Antibody Fv design against a bacterial pyridoxamine 5'-phosphate oxidase

The starting design is an antibody Fv that sits across a helix and an adjacent strand and loop of its target, a bacterial pyridoxamine 5'-phosphate oxidase. All structures and outcomes here are computed predictions, and none comes from an assay. Residues are numbered sequentially along each chain, not by an antibody scheme.

Target sequence: MAEDELAKFLGQGPTGAICVVDADGQLLALPVRVVDFDTATIDVAVDGLNGDATQRAEVRACVVADTFTAYRDIRGVILQGKVTWPPAPDEAATLTVSRTLTFSFANA

Starting design: VH: EVQLVESGGGLVQPGGSLRLSCAASGFTISDSFIHWVRQSPGKGLEWVARIFVGSGGTRYADSVKGRFTISADTSKNTAYLQMNSLRAEDTAIYYCSRSSIGLYGFSEYWGQGTLVTVSS VL: DIQMTQSPILLSASVGDRVTITCRASQDIDKYVAWYQQRTNGSPRLLIYSSDSLESGVPSRFSGSRSGTDFTLTISSLQPEDEADYYCQQYYNTPTTFGAGTKVEIK

Predicted structure:
Amino acid sequence: MAEDELAKFLGQGPTGAICVVDADGQLLALPVRVVDFDTATIDVAVDGLNGDATQRAEVRACVVADTFTAYRDIRGVILQGKVTWPPAPDEAATLTVSRTLTFSFANA
Amino acid sequence: EVQLVESGGGLVQPGGSLRLSCAASGFTISDSFIHWVRQSPGKGLEWVARIFVGSGGTRYADSVKGRFTISADTSKNTAYLQMNSLRAEDTAIYYCSRSSIGLYGFSEYWGQGTLVTVSS
Amino acid sequence: DIQMTQSPILLSASVGDRVTITCRASQDIDKYVAWYQQRTNGSPRLLIYSSDSLESGVPSRFSGSRSGTDFTLTISSLQPEDEADYYCQQYYNTPTTFGAGTKVEIK
Repeated sequence: MAEDELAKFLGQGPTGAICVVDADGQLLALPVRVVDFDTATIDVAVDGLNGDATQRAEVRACVVADTFTAYRDIRGVILQGKVTWPPAPDEAATLTVSRTLTFSFANA
Repeated sequence: EVQLVESGGGLVQPGGSLRLSCAASGFTISDSFIHWVRQSPGKGLEWVARIFVGSGGTRYADSVKGRFTISADTSKNTAYLQMNSLRAEDTAIYYCSRSSIGLYGFSEYWGQGTLVTVSS
Repeated sequence: DIQMTQSPILLSASVGDRVTITCRASQDIDKYVAWYQQRTNGSPRLLIYSSDSLESGVPSRFSGSRSGTDFTLTISSLQPEDEADYYCQQYYNTPTTFGAGTKVEIK
């Protein structure tokens, strides 16, 4: 996906999930929506954060975000990096992106 | 033709407030990043704030966090900078500028600027 | 914050000269540098983005280059209308930051 195409995709406010390893060593996935971005980072609104977000350490995370208008027309990205949790649960988390992968399922 | 026109600058005492406007024409701000960048007399350029108008996402320089609020009204195709608790060091020419969504970090269009003077 | 150290502060050159302005980033910022021109009493004008991409409508005598964290703006043959201040900008992350500027004067 070209750089301007990625920016247009992120600008649509796609939804998805953020994936981390929780304190019990299990994979945790929480719903997200992309709300802002720059060259190096994205900001996501994370559903299900509790009020203790200000005490969470920066962790390795993966954000998967997609949009689709029909079942066969899925477009998405996988963003890997480190997430900084928001100071309050109603604020956005910030992912510092180290790797980007894109995907699309298109059929004639 | 793309244009950005700033207004609302003026003389204000320390601790006062001003609201700057950035009226856009020739493009729809809803798919743009709008920045405020200030330039002090004899100093270079300092980025102040940015709004991603589509989502409402905002970012601020540390020097203005908690005092300045950037916003947009898409029905008027206008962005705003609400400046509260103004200080002498906020004295500058304030430019608004636009980044295209495809290359969202630099500005291809700039307004002519509006002067803000904070002095007692 | 990422510092952009711009040099020289003042550059005096003759029409036709090759002029070089440099910025050094305080960390790796990939290619994400833009260059702006600001004439007296004017607003900034974008010249170069992504280190070396020429903005539409900018004369071809302007070019940009990158070597690691060192970024260069070059004017291959200085013209009278190029008398202005020049700024680099990193847009790798927020807060985006500018160099202190280089004044280019025609002698």

Heavy-chain Arg50 forms a salt bridge with target Asp36, and heavy-chain Arg59 pairs with target Asp36, Asp38 and Asp43. Heavy-chain Phe33, Phe52 and Tyr104 gather around target Phe37. The light chain meets target Glu3 and the loop from Asp38 to Ala40. Each variant is made from the incumbent, the best design so far, and compared with it.

The first variant changes heavy-chain Phe33 to His and Tyr104 to Ile, and it ranks worse. Both original rings lie against target Phe37, with Tyr104 also reaching Ala7, Asp38 and Thr39. The variant has no reliable pose. Reduced aromatic cover of the site is a plausible cause, but the mutations cannot be judged separately.

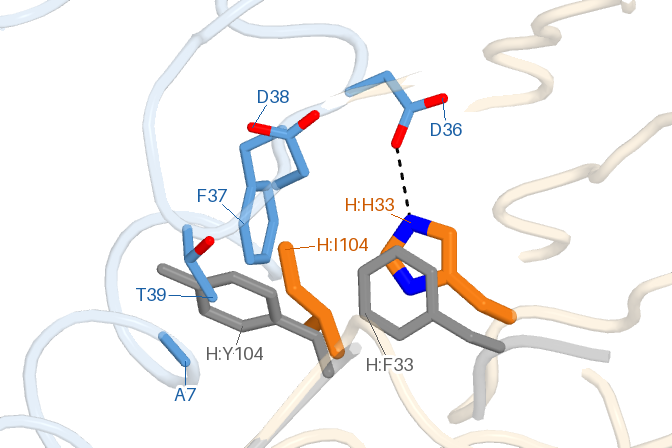
Heavy-chain Phe33 to His and Tyr104 to Ile near target Ala7 and Asp36 to Thr39, with old side chains gray, new ones orange and target residues blue. Each close-up shows one of several predicted models, with close polar atoms joined by dashes; the text goes by what most predictions agree on, which may be fewer bonds.

Changing heavy-chain Ile101 to Val together with light-chain Thr94 to Arg is expected to hurt. Ile101 rests against target Lys8, and Thr94 hydrogen-bonds to target Asp38 through both backbone and side chain. Arginine might seem suited to an acidic neighbor, but the model cannot place this variant with confidence, so its contacts offer no explanation.

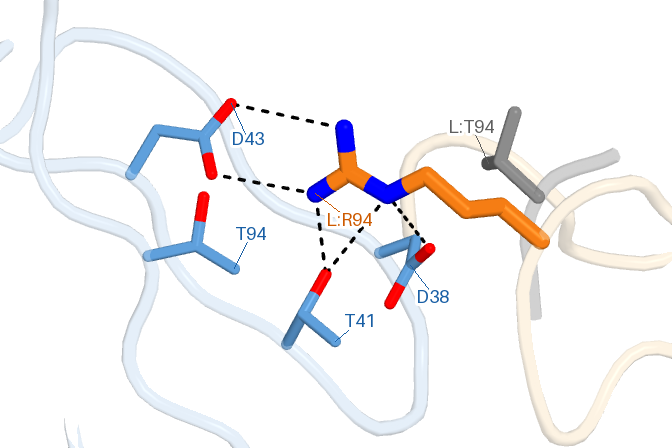
Light-chain Thr94 to Arg near target Asp38, Thr41 and Asp43.

With heavy-chain Phe33 to Trp alone, predicted affinity rises. Tryptophan keeps the contact with target Phe37 and adds a hydrogen bond to target Asp36. Its indole offers both a broad face and an NH donor, which probably suits a spot where an aromatic residue adjoins a carboxylate. Some light-chain backbone bonds to the target loop rearrange, and heavy-chain Phe52 loses touch with target Phe37. Trp33 is carried forward.

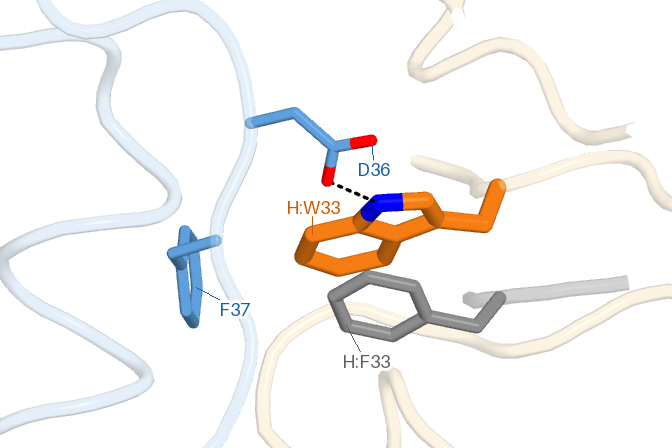
Heavy-chain Phe33 to Trp beside target Asp36 and Phe37.

Heavy-chain Gly102 to Asn leaves the ranking about the same. This CDR-H3 glycine only grazes Asp4, Ala7 and Lys8 on the target helix, and asparagine makes similarly faint contact with Asp4 and Lys8. Gly102 stays.

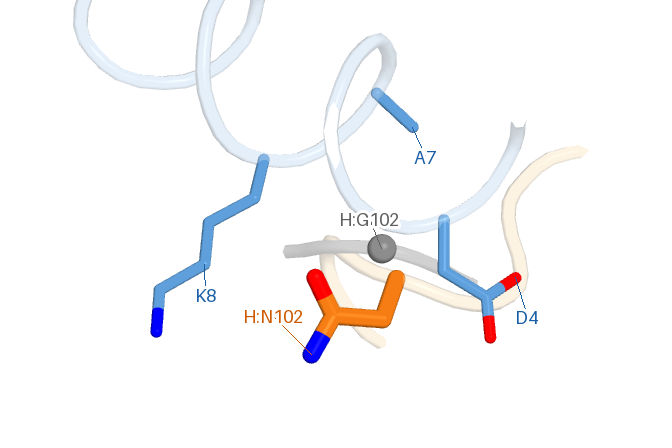
Heavy-chain Gly102 to Asn near target Asp4, Ala7 and Lys8.

Heavy-chain Arg50 to Pro scores far below the incumbent. The arginine in CDR-H2 forms a salt bridge with target Asp36 and a hydrogen bond to the backbone of target Phe37. Proline can supply neither and may also distort the antibody's own backbone. No dependable pose emerges.

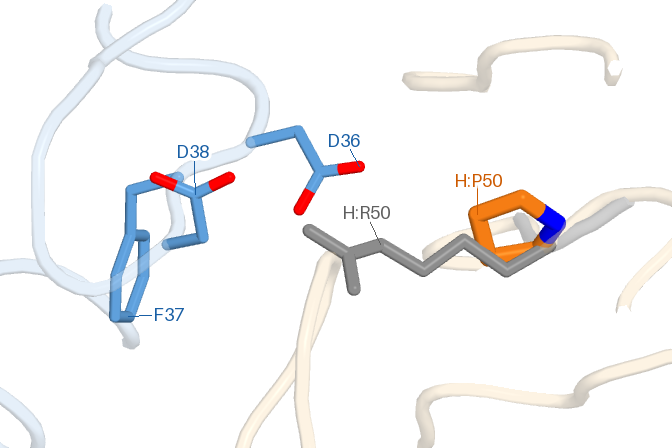
Heavy-chain Arg50 to Pro, laid onto the earlier design's pose, with target Asp36, Phe37 and Asp38.

Light-chain Asn93 to Ser is predicted to be harmless, though no improvement. Either side chain at this CDR-L3 position merely brushes target Asp38 and Thr39, so little seems to be at stake. The incumbent keeps Asn93.

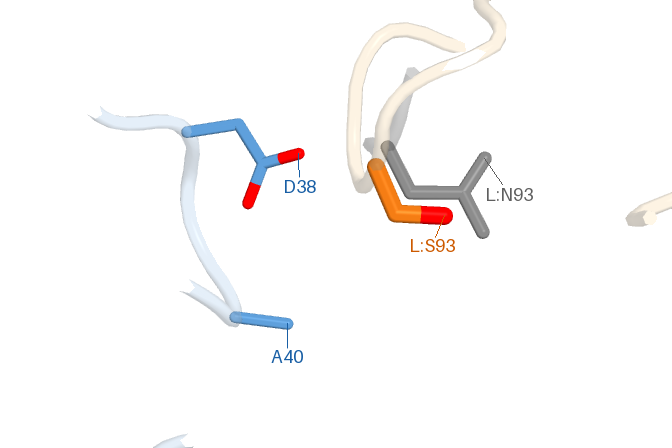
Light-chain Asn93 to Ser near target Asp38 and Ala40.

The variant with heavy-chain Gly54 to Gln ranks better. Glycine has no steady target contact, whereas glutamine just reaches target Gly11 and Gln12. Elsewhere, heavy-chain Phe52 gains contact with target Val35 and Phe37, and heavy-chain Tyr104 with target Glu3. Since the glutamine itself touches so little, the benefit may come from a better seating of the surrounding loops. This variant becomes the incumbent.

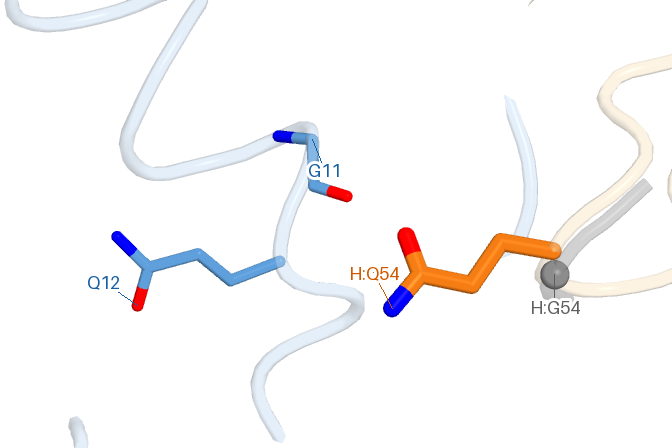
Heavy-chain Gly54 to Gln near target Gly11 and Gln12.

Predicted affinity falls when light-chain Tyr92 changes to Arg. The tyrosine lies against target Ala40 and bonds to target Thr39 through its own backbone. Arginine retains both interactions and adds hydrogen bonds to Thr39. However, heavy-chain Phe52 loses contact with target Val35, and heavy-chain Arg59 loses its packing against target Asp36 and Phe37. Extra local bonds need not improve the whole interface.

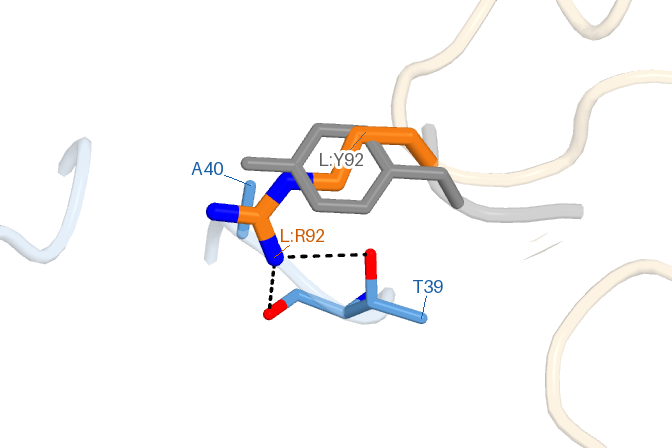
Light-chain Tyr92 to Arg beside target Thr39 and Ala40.

Light-chain Tyr92 to Lys also scores below the incumbent. Lysine keeps backbone bonding to target Thr39 and leans against that residue instead of Ala40. Taken with the arginine result, this suggests that the edge of the target loop suits an aromatic ring better than a flexible, positively charged side chain.

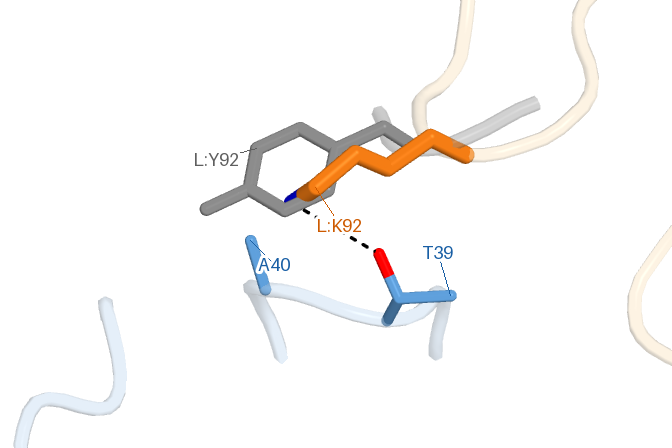
Light-chain Tyr92 to Lys beside target Thr39 and Ala40.

Combining heavy-chain Phe52 to Arg with Gly102 to Ser is predicted to be harmful. Phe52 covers target Gly11, Val35, Asp36 and Phe37, while arginine offers only a hydrogen bond to the Gly11 backbone. Ser102 skims target Ala7. Heavy-chain Tyr104 also loses target Glu3 and Thr39, and the salt bridge from light-chain Lys31 to target Glu3 disappears. Lost nonpolar packing could explain the result, though neither mutation is isolated.

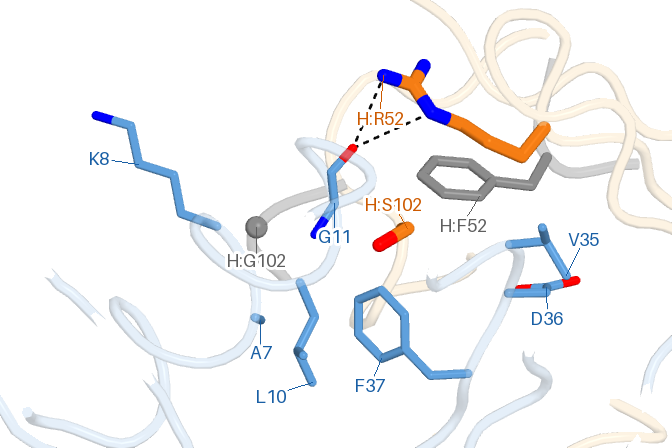
Heavy-chain Phe52 to Arg and Gly102 to Ser, with target Ala7, Lys8, Gly11 and Val35 to Phe37.

A variant pairing heavy-chain Ser55 to Thr with light-chain Thr94 to Pro ranks worse. Thr55 reproduces serine's packing and hydrogen bond at target Val35. Pro94, which has neither a backbone NH nor a hydroxyl, gives up the bonds to target Asp38 and rests against target Thr41. Heavy-chain Phe52 and Arg59 lose some packing too. The contacts change more at the proline, but the outcome belongs to the pair.

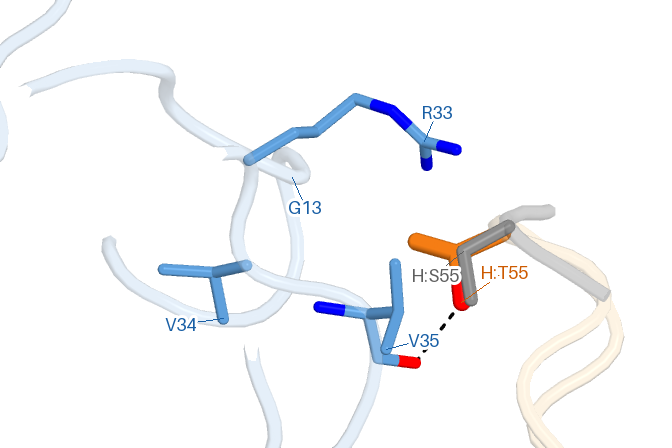
Heavy-chain Ser55 to Thr near target Arg33, Val34 and Val35.

Light-chain Thr94 to Val, on its own, lowers predicted affinity sharply. Valine has nearly the shape of threonine and keeps the backbone bond to target Asp38, but the side-chain bond is gone. Heavy-chain Phe52 also slips off target Val35. A methyl group in place of a hydroxyl is probably a poor neighbor for the carboxylate, and this fits both earlier variants that remove Thr94.

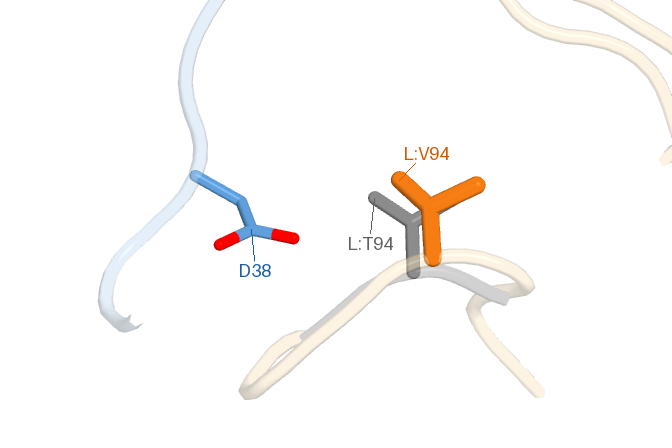
Light-chain Thr94 to Val beside target Asp38.

Heavy-chain Tyr104 to Val ranks far worse. From CDR-H3, the tyrosine spans target Glu3, Ala7, Phe37, Asp38 and Thr39, whereas valine reaches only Phe37. Heavy-chain Phe52 and Ile101 lose contacts as well. A large ring seems necessary to bridge the target's helix and loop, consistent with the earlier variant containing Ile104.

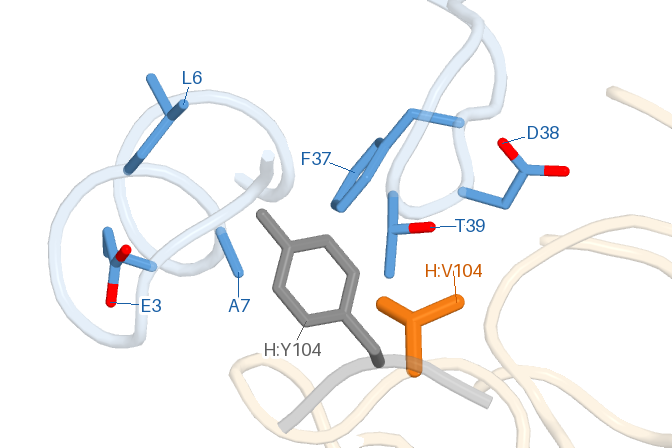
Heavy-chain Tyr104 to Val among target Glu3, Ala7 and Phe37 to Thr39.

Heavy-chain Phe52 to Leu with light-chain Asn93 to Ser scores above the incumbent. Leucine holds on to target Asp36 and Phe37 but releases Gly11 and Val35, and Ser93 only brushes target Asp38. Heavy-chain Gln54 now settles against target Gln12, and the backbone of heavy-chain Ser55 bonds to target Arg33. A smaller nonpolar side chain may let CDR-H2 sit closer. Ser93 made no difference earlier, which points toward Leu52, although leucine is never tested alone. Both mutations are carried forward.

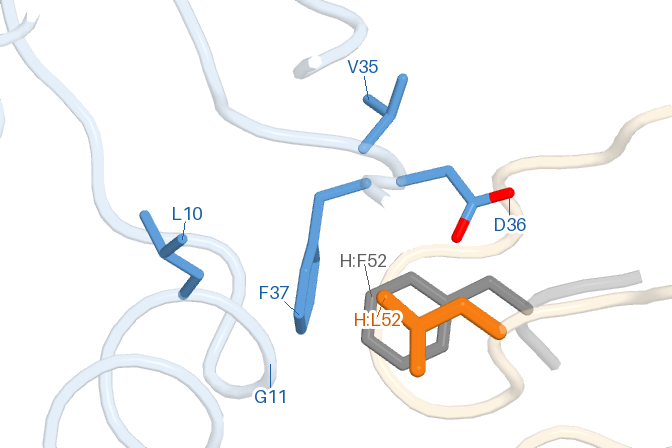
Heavy-chain Phe52 to Leu near target Gly11 and Val35 to Phe37.

Predicted affinity is essentially unchanged by heavy-chain Ile101 to Val. Isoleucine touches target Lys8 and Gly11, while the shorter valine touches target Phe37 instead. One small packing contribution appears to replace another, and Ile101 stays.

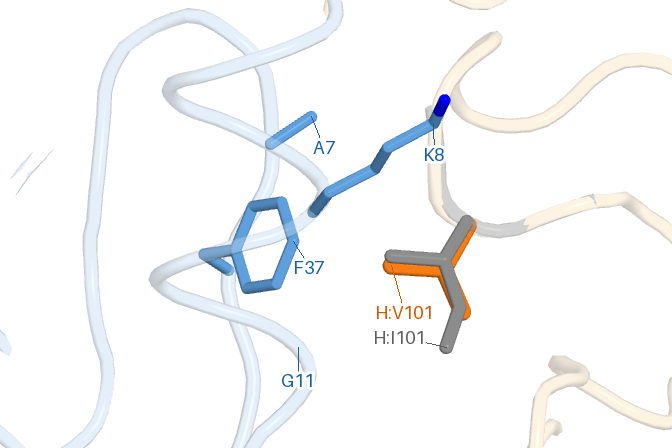
Heavy-chain Ile101 to Val near target Ala7, Lys8, Gly11 and Phe37.

Changing heavy-chain Trp33 to Phe and Ser107 to Leu is expected to hurt badly. Phenylalanine still meets target Phe37 but cannot hydrogen-bond to Asp36. Position 107 has no steady target contact with either side chain. Heavy-chain Leu52 loses target Asp36, and heavy-chain Tyr104 loses target Glu3 while gaining a bond to the Thr39 backbone. The result agrees with the earlier gain from Trp33, though an indirect effect of Leu107 cannot be excluded.

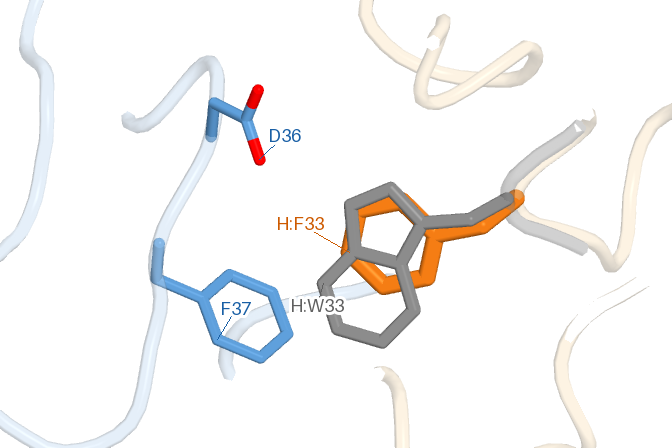
Heavy-chain Trp33 to Phe beside target Asp36 and Phe37.

With heavy-chain Gly102 to Tyr, the design ranks worse. Tyrosine replaces glycine's faint contacts along the helix with packing against target Lys8, so the contacts do not explain the drop. Because asparagine is tolerated here, the ring may simply be too bulky.

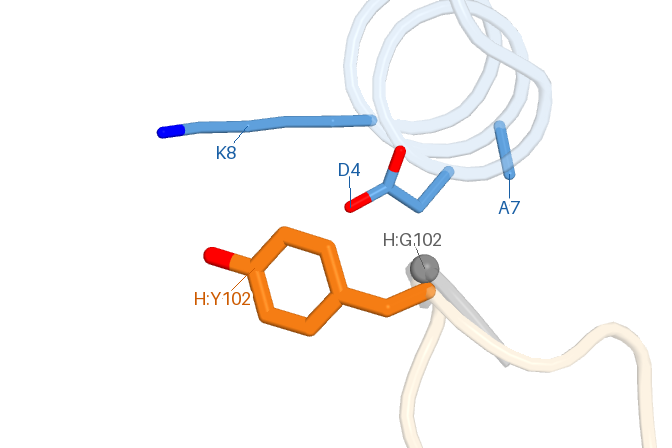
Heavy-chain Gly102 to Tyr near target Asp4, Ala7 and Lys8.

Heavy-chain Ile101 to Val combined with light-chain Lys31 to Asp scores about level with the incumbent. Val101 again trades target Lys8 and Gly11 for Phe37. Asp31 loses lysine's salt bridge with target Glu3 and has no steady contact of its own. Since Val101 alone is neutral, that salt bridge appears to contribute little. Neither mutation is kept.

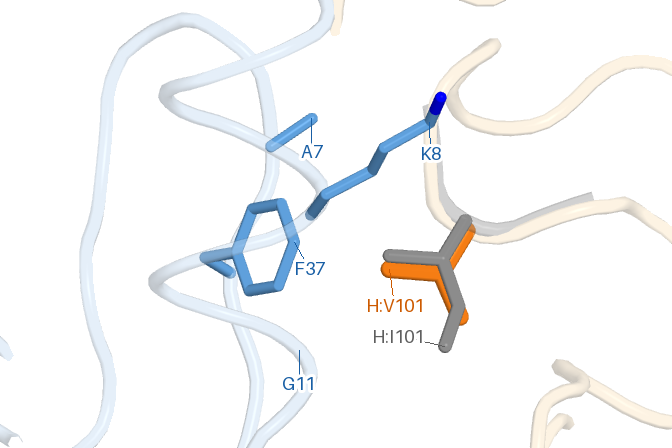
Heavy-chain Ile101 to Val with target Ala7, Lys8, Gly11 and Phe37.

The best design overall carries heavy-chain Phe33 to Trp, Phe52 to Leu and Gly54 to Gln, plus light-chain Asn93 to Ser. It ranks far better than the start, and its predicted interface is moderately confident.

Final design: VH: EVQLVESGGGLVQPGGSLRLSCAASGFTISDSWIHWVRQSPGKGLEWVARILVQSGGTRYADSVKGRFTISADTSKNTAYLQMNSLRAEDTAIYYCSRSSIGLYGFSEYWGQGTLVTVSS VL: DIQMTQSPILLSASVGDRVTITCRASQDIDKYVAWYQQRTNGSPRLLIYSSDSLESGVPSRFSGSRSGTDFTLTISSLQPEDEADYYCQQYYSTPTTFGAGTKVEIK

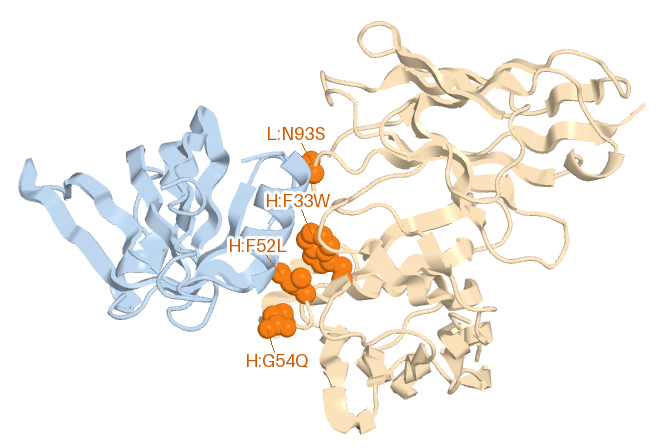
The whole final complex, with the target pale blue, the binder pale orange and side chains that differ from the start as orange spheres.

The predictions favor a binder that surrounds target Phe37 with nonpolar surface while giving polar partners to Asp36 and Asp38. On the heavy chain, that means tryptophan at 33 for both packing and hydrogen bonding, arginine at 50 facing the acidic strand, and the large ring of Tyr104 between helix and loop. Heavy-chain Arg59 also pairs with the aspartates, though it is never varied. The preferred CDR-H2 combines a compact nonpolar Leu52 with a Gln54 that reaches target Gln12. On the light chain, the predictions favor aromatic Tyr92 and the small hydroxyl-bearing Thr94, although the final model shows only the latter's backbone bond to target Asp38.

Light-chain positions 31 and 93 and heavy-chain position 101 appear tolerant of the mutations tried. The predictions argue against proline at heavy-chain 50, a small side chain at heavy-chain 104, a bulky ring at heavy-chain 102 and a nonpolar replacement for light-chain Thr94. Acidic as the site is, they give no support to adding positive charge at light-chain 92 or, on the evidence of paired mutations, at light-chain 94 or heavy-chain 52.